User: The target is a DUF2089 domain-containing protein from Ruegeria sp. ANG-R.

Target sequence: MSVSRISCDMCNLHIEGPQHMPPLVRLAREDMALAEAFVLSGGNLKDLAQTLGITYPTLRKRLDAMIENLRAEIALDKQKVSQVLADIESGKIDPERGIHLLREINHDN

Starting nanobody, numbered sequentially along the chain: QVQLQESGGGLVQAGGSLRLSCAASGNIESLHVMGWYRQAPGKEREFVAAINKNGWQYYADSVKGRFTISRDNAKNTVYLQMNSLKPEDTAVYYCASIGTRYWGQGTQVTVSS

Modelled complex:
Amino acid sequence: MSVSRISCDMCNLHIEGPQHMPPLVRLAREDMALAEAFVLSGGNLKDLAQTLGITYPTLRKRLDAMIENLRAEIALDKQKVSQVLADIESGKIDPERGIHLLREINHDN
Amino acid sequence: QVQLQESGGGLVQAGGSLRLSCAASGNIESLHVMGWYRQAPGKEREFVAAINKNGWQYYADSVKGRFTISRDNAKNTVYLQMNSLKPEDTAVYYCASIGTRYWGQGTQVTVSS
């Protein structure tokens, strides 16, 4: 597991690049909070809408946007994988280094 | 519906700089990861850089240190500052919303020797 922590200089958090963090952690604050609330509701969207004080259609829109944003971060990880594979194939990096980079993206260790 | 419009391409001498802009309009709530791809004649489209709404940046190794991606969330605009340009950077540059398959029309960048 590789998680980079950066100390807060005057509470200006400086998180090291996205290659070290899972997609869910890379979401904007509001999407991450919504995902947490969804999990805590046990997936009960009526209860979640009531807890959040919004209508069900409004909740549905926010969930759909959050899901698309999460998929965008997952797609970025796939792009990182593709780049590493291309670099191995072209000889820019050796296969052993490439395998290490892929493990960091997938967090296999 | 999302519309992406690139601007800022052109002809520049090797070693020069260009700044590309990508203005997003329409239903922009799902534009968390924005990025740039490029396609040279006869080649596959390749990834250049990406940035999320938190400002976290990712670059292809071929442009790292020379290109800088940034975004202005208030203007819904993403920028690509390209420095130390090389003839191999010559391509059509496309703005994209990664994961949603929205693409701009492309802007030509030509770097002469």

All structures and binding effects here are computed predictions, not measurements.

What does Y to K at position 58 of the nanobody do?

Advisor: It is predicted to be strongly deleterious. Y58, in CDR2, rests against the target's K80, whereas the lysine variant has no reliable pose. Replacing an aromatic surface with a positive charge beside another lysine probably trades packing for repulsion.

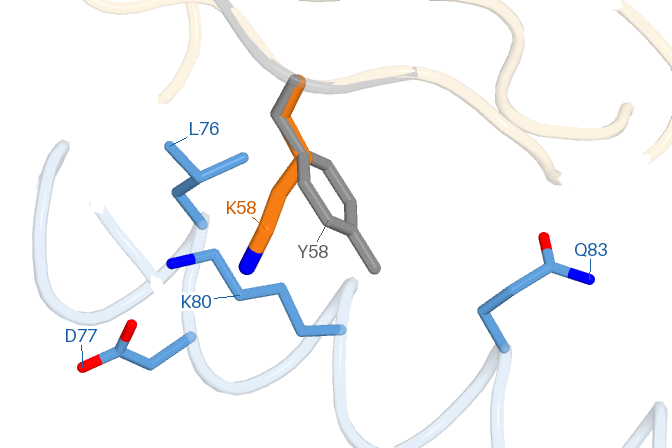
Y to K at position 58, overlaid on the parent's pose, with the old side chain gray, the new one orange and target L76, D77, K80 and Q83 blue. Here and below, any dashes link polar atoms that lie close in one sampled model; the description keeps to bonds found in a majority of the models.

User: What about G to L at position 99?

Advisor: That variant ranks far lower than the parent. G99, in CDR3, only grazes target E68, A72 and A75, and with leucine the nanobody cannot be placed confidently. There may be no room for a side chain, or the loop may need glycine's flexibility.

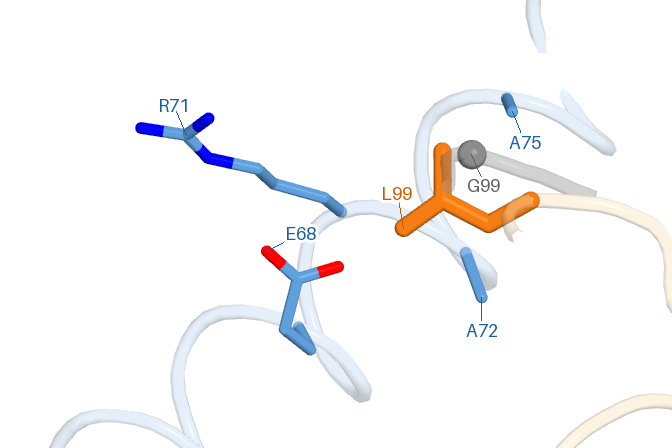
G to L at position 99, with target E68, R71, A72 and A75.

User: And Q to T at position 57 with I to K at position 98?

Advisor: The pair is predicted to be neutral and is not kept. In CDR2, Q57 has no stable partner, and T57 just brushes target Q19. In CDR3, I98 lightly touches target A72, A75 and L76, while K98 packs against them and hydrogen bonds to Q79. The cost of partly burying a charge may offset those gains.

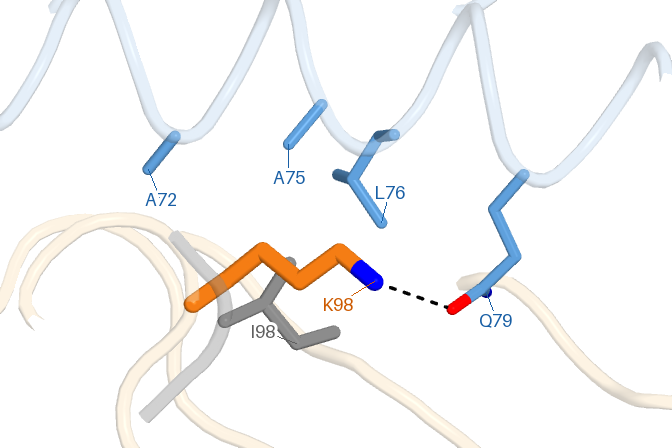
I to K at position 98, with target A72, A75, L76 and Q79.

User: How about S to F at position 30 with V to Y at position 33?

Advisor: The calculation strongly disfavors these CDR1 mutations. In the parent, S30 skims target E68 and N69, and V33 sits against target A72 and E73. The variant has no convincing pose. Aromatic rings may crowd this helix, though either mutation could be responsible.

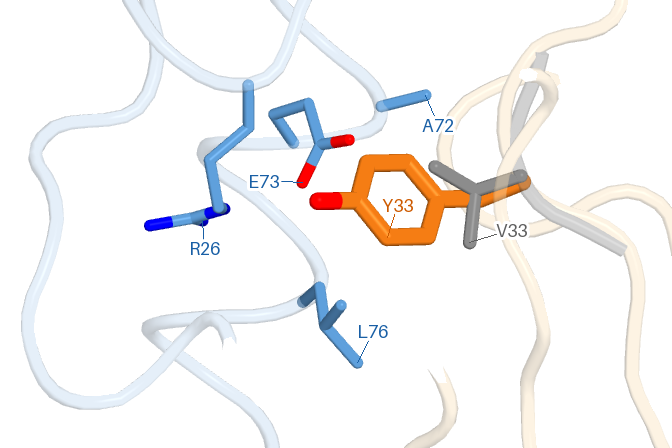
V to Y at position 33, overlaid on the parent's pose, with target R26, A72, E73 and L76.

User: What does V to I at position 33 do?

Advisor: It ranks about level with the parent, so valine stays. Isoleucine keeps the contacts with target A72 and E73 and reaches L76, but the pose shifts. Binder Y37 gains packing and a hydrogen bond with target Q79, and binder E46 forms a salt bridge with target K92. Meanwhile, binder H32 loses target R26 and L27, and binder W56 loses target P18. These changes seem to cancel.

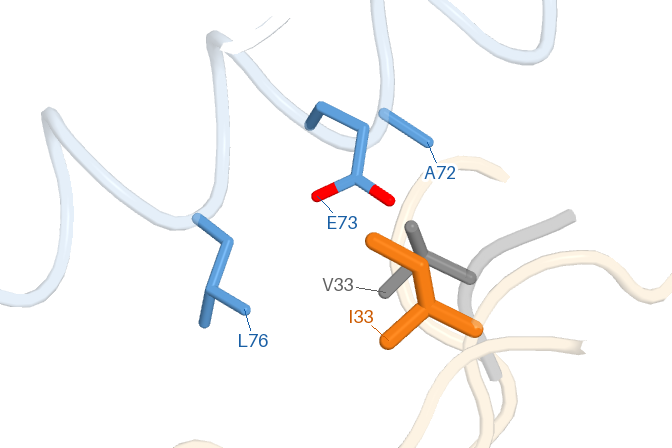
V to I at position 33, with target A72, E73 and L76.

User: What about H to L at position 32 with N to E at position 52?

Advisor: This variant is predicted to bind much worse. Binder H32 and N52 both hydrogen bond to target E73 and the R26 backbone, and H32 also lies against L27, A28, N69 and E73. No dependable pose remains after the mutations. Leucine's side chain cannot form those bonds and glutamate may repel E73, so both are plausible causes.

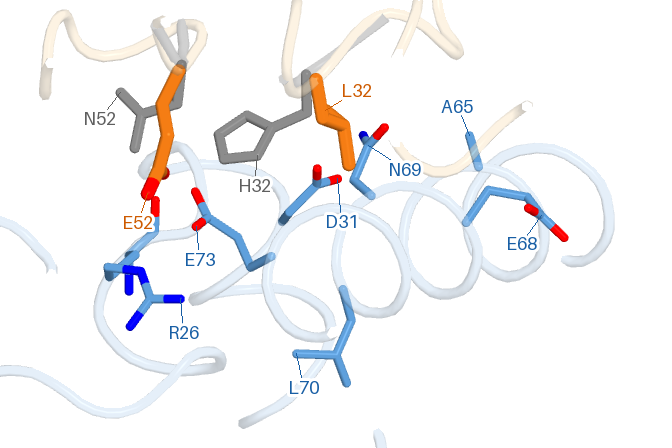
H to L at position 32 and N to E at position 52, overlaid on the parent's pose, with target residues including R26, N69 and E73.

User: And Y to W at position 58?

Advisor: Tryptophan is heavily disfavored by the calculation. Tyrosine's packing against target K80 gives way to an uncertain pose. Since lysine also fares badly, the site appears to depend on tyrosine's shape or hydroxyl, beyond simply an aromatic ring.

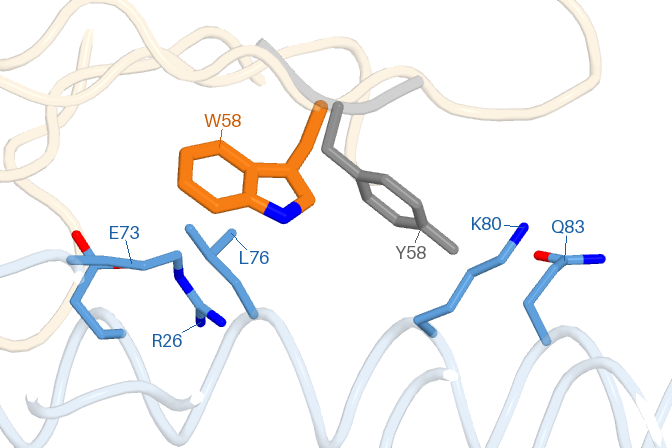
Y to W at position 58, with target R26, E73, L76, K80 and Q83.

User: What happens with H to E at position 32 and V to R at position 33?

Advisor: Together they are predicted to be highly deleterious. The parent's H32 bonds to target R26 and E73, and its V33 lies against A72 and E73, but the variant cannot be positioned reliably. Glutamate may repel E73, and arginine, despite its complementary charge, may be too long for valine's space.

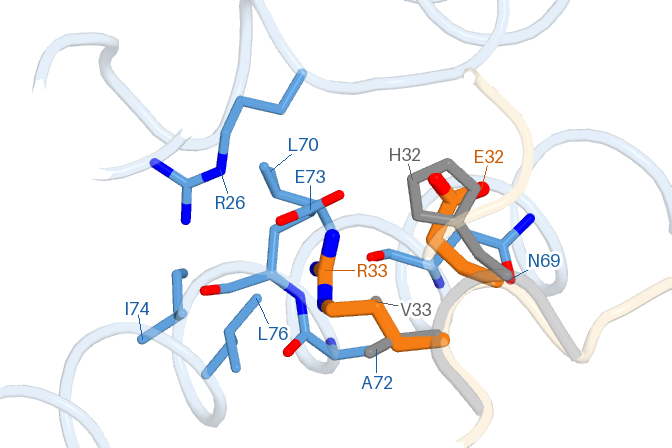
H to E at position 32 and V to R at position 33, overlaid on the parent's pose, with target residues including R26, N69, A72 and E73.

User: What about T to S at position 100?

Advisor: This mutation is predicted to be beneficial, and the variant becomes the parent. T100, in CDR3, grazes target E68, while S100 has no lasting contact. Elsewhere, binder S30 settles against E68 and the H32 backbone gains a hydrogen bond to target N69, although binder W56 loses target M21. Removing a methyl group may let CDR1 sit better against the helix, an indirect effect.

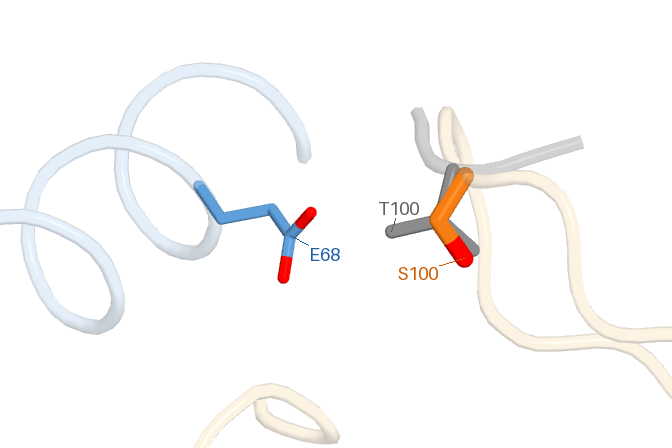
T to S at position 100, with target E68.

User: How does H to R at position 32 compare?

Advisor: It ranks far below the new parent. H32 nestles among target L27, A28, N69 and E73, with hydrogen bonds to R26, N69 and E73. Arginine yields no trustworthy pose. It can donate hydrogen bonds too, which suggests that the fit of histidine's compact ring matters.

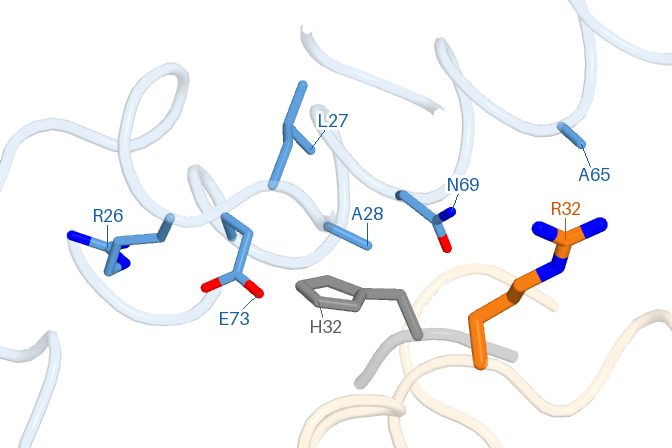
H to R at position 32, with target R26, L27, A28, A65, N69 and E73.

User: And N to T at position 52 with Y to K at position 58?

Advisor: The variant is predicted to bind far worse. In the parent, N52 hydrogen bonds to target E73 and Y58 leans on target K80; with both replaced, the pose is unresolved. Lysine at 58 is already strongly disfavored alone, so this says little about threonine at 52.

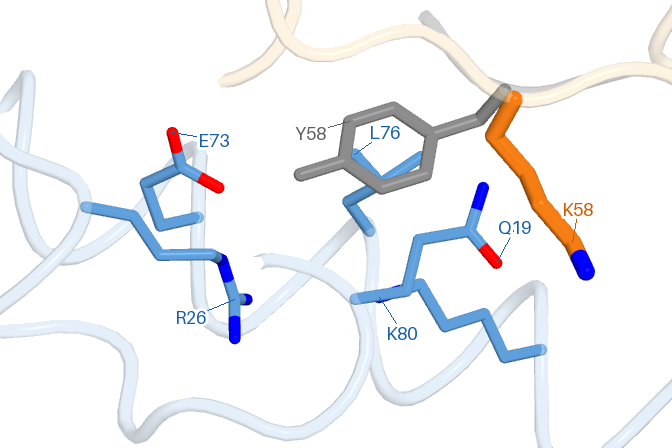
Y to K at position 58, overlaid on the parent's pose, with target Q19, R26, E73, L76 and K80.

User: What does R to T at position 101 do?

Advisor: The predicted effect is neutral, and arginine stays. Neither residue holds a steady contact with the target from this CDR3 position. The bond from the binder's H32 backbone to target N69 disappears, with no evident cost.

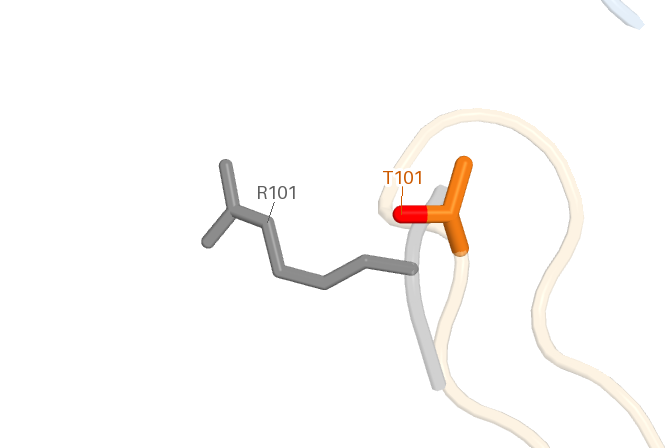
R to T at position 101, with the parent overlaid on the variant's pose and no target residue near enough to draw.

User: What about Q to D at position 57 with I to M at position 98?

Advisor: This pair ranks higher, and both mutations join S100 in the parent. Where I98 only brushes target A72 and A75, M98 packs against A72, A75 and L76. Position 57 has no stable contact before or after. Binder W56 regains target M21, and the backbones of binder Y59 and D61 gain hydrogen bonds to target Q83. Flexible, nonpolar methionine plausibly suits the hydrophobic patch, but its effect cannot be separated from the aspartate's.

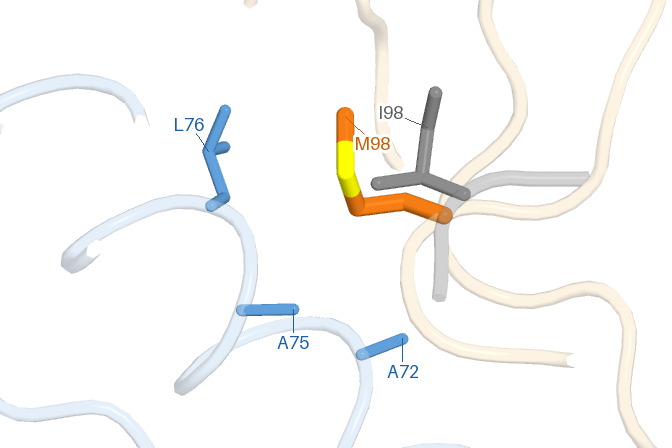
I to M at position 98, with target A72, A75 and L76.

User: And A to Y at position 50 with M to Y at position 98?

Advisor: The calculation strongly disfavors the combination. In CDR2, Y50 presses against target L76, which A50 hardly reaches, but Y98 keeps only A72 of methionine's partners. Binder N52 gains a bond to the target's R26 backbone, while binder S30 loses target E68, and Y58 and Y59 lose their bonds to target Q83. One or both rings may wedge the nanobody away from the helix.

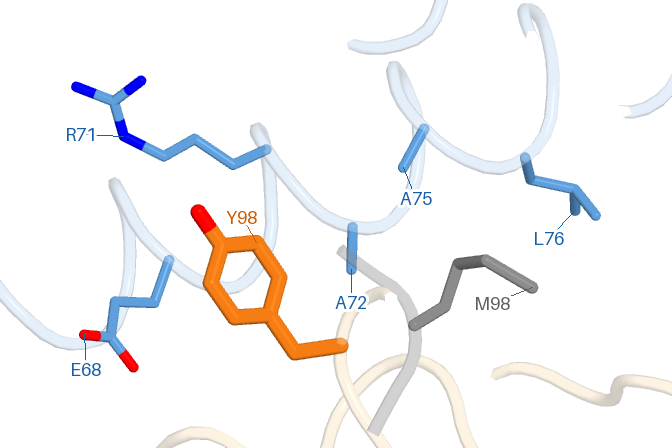
M to Y at position 98, with target E68, R71, A72, A75 and L76.

User: How about N to G at position 54?

Advisor: It is predicted to bind worse. N54, in CDR2, hydrogen bonds to the backbone of target R26 and L27, and glycine makes no persistent contact. Losing the amide that holds this stretch of backbone is the likely cost.

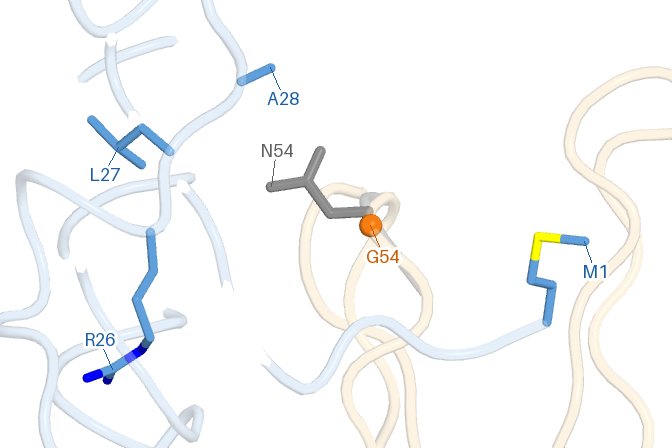
N to G at position 54, with target M1, R26, L27 and A28.

User: What happens with E to H at position 29 and A to M at position 50?

Advisor: The variant ranks about the same, so the parent is unchanged. Binder position 29 bonds to target N69 through its backbone, which histidine does just as glutamate does. M50 turns alanine's slight contact with target L76 into packing, and binder F47 joins it there, but the binder's D61 backbone loses its bond to target Q83. The extra packing brings no net predicted gain.

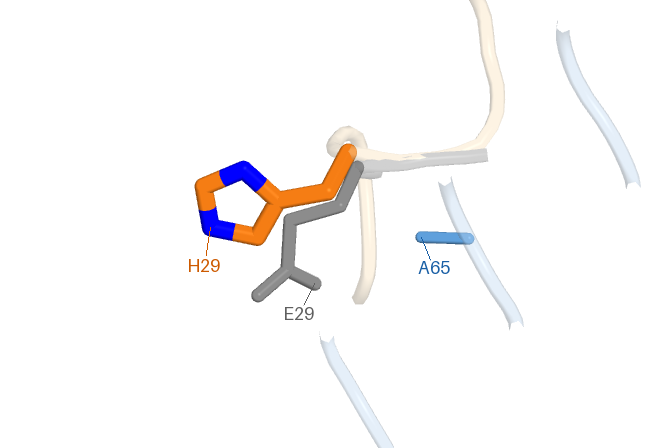
E to H at position 29, with target A65.

User: And E to R at position 29 with Y to G at position 58?

Advisor: These mutations are predicted to be severely deleterious. In this parent, the E29 backbone bonds to target N69, while Y58 lies against target L76 and K80 and hydrogen bonds to Q83. The variant has no well-defined pose. Given the other results at 58, losing tyrosine is the likelier cause, though arginine may contribute.

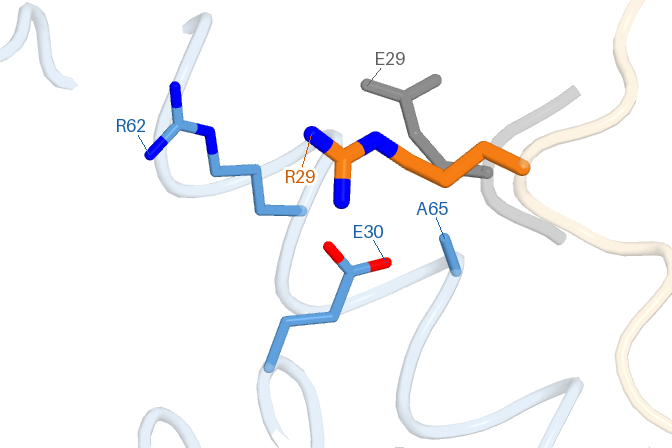
E to R at position 29, with target E30, R62 and A65.

User: What does W to D at position 56 do?

Advisor: It ranks lower and is not kept. W56, in CDR2, rests on target M21 and R26. The variant adopts a different pose, in which D56 contacts target R103 and forms a salt bridge with it, but also lies near the like charge of target E96. The broad tryptophan ring probably helps hold the original orientation.

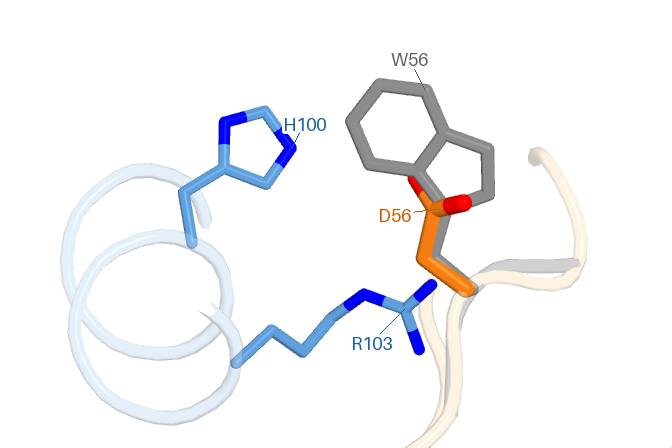
W to D at position 56, with the parent overlaid on the variant's pose, and target H100 and R103.

User: Which design is best overall?

Advisor: It is the one carrying Q to D at position 57, I to M at position 98 and T to S at position 100. It ranks far higher than the starting nanobody, and its interface is predicted with moderate confidence.

Final sequence: QVQLQESGGGLVQAGGSLRLSCAASGNIESLHVMGWYRQAPGKEREFVAAINKNGWDYYADSVKGRFTISRDNAKNTVYLQMNSLKPEDTAVYYCASMGSRYWGQGTQVTVSS

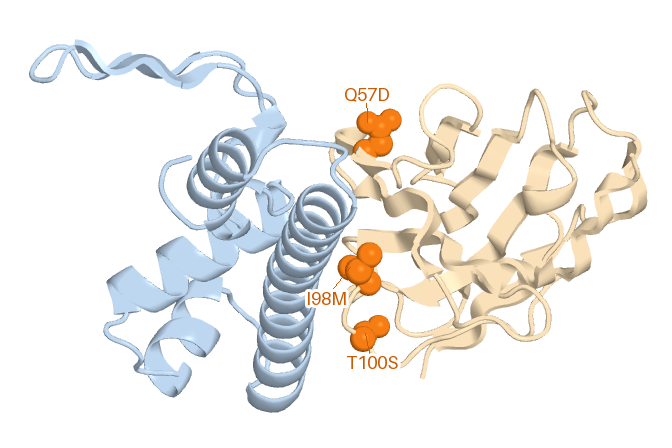
The whole final complex, with the target pale blue, the binder pale orange and the side chains that differ from the start as orange spheres.

User: What does this target want from a binder?

Advisor: The predictions favor a binder that engages both the target's R26 to A28 segment and the helical face from A65 to Q83. Compact hydrogen-bonding side chains suit the region where these meet: binder H32 bridges target R26 and E73, N52 bonds to E73, and N54 holds the backbone of R26 and L27. The case for N52 is less certain, because it is never mutated alone.

For packing, the calculation favors tryptophan at 56 against target M21 and R26, tyrosine at 58 against L76, K80 and Q83, and valine or isoleucine at 33 against A72 and E73. In CDR3 it prefers glycine at 99, serine at 100 and methionine at 98 over target A72, A75 and L76, the methionine being supported only together with aspartate at 57. Binder R101 forms a salt bridge with target E68 in the final model, although replacing it in an earlier parent is neutral.

The predictions argue against replacing H32, N54, W56 or Y58, and against leucine at 99. Variants with tyrosine or arginine at 33, or tyrosines at 50 and 98, also rank far lower, though these come only as paired mutations. Added contacts alone do not ensure better predicted binding, particularly when existing ones are lost in exchange.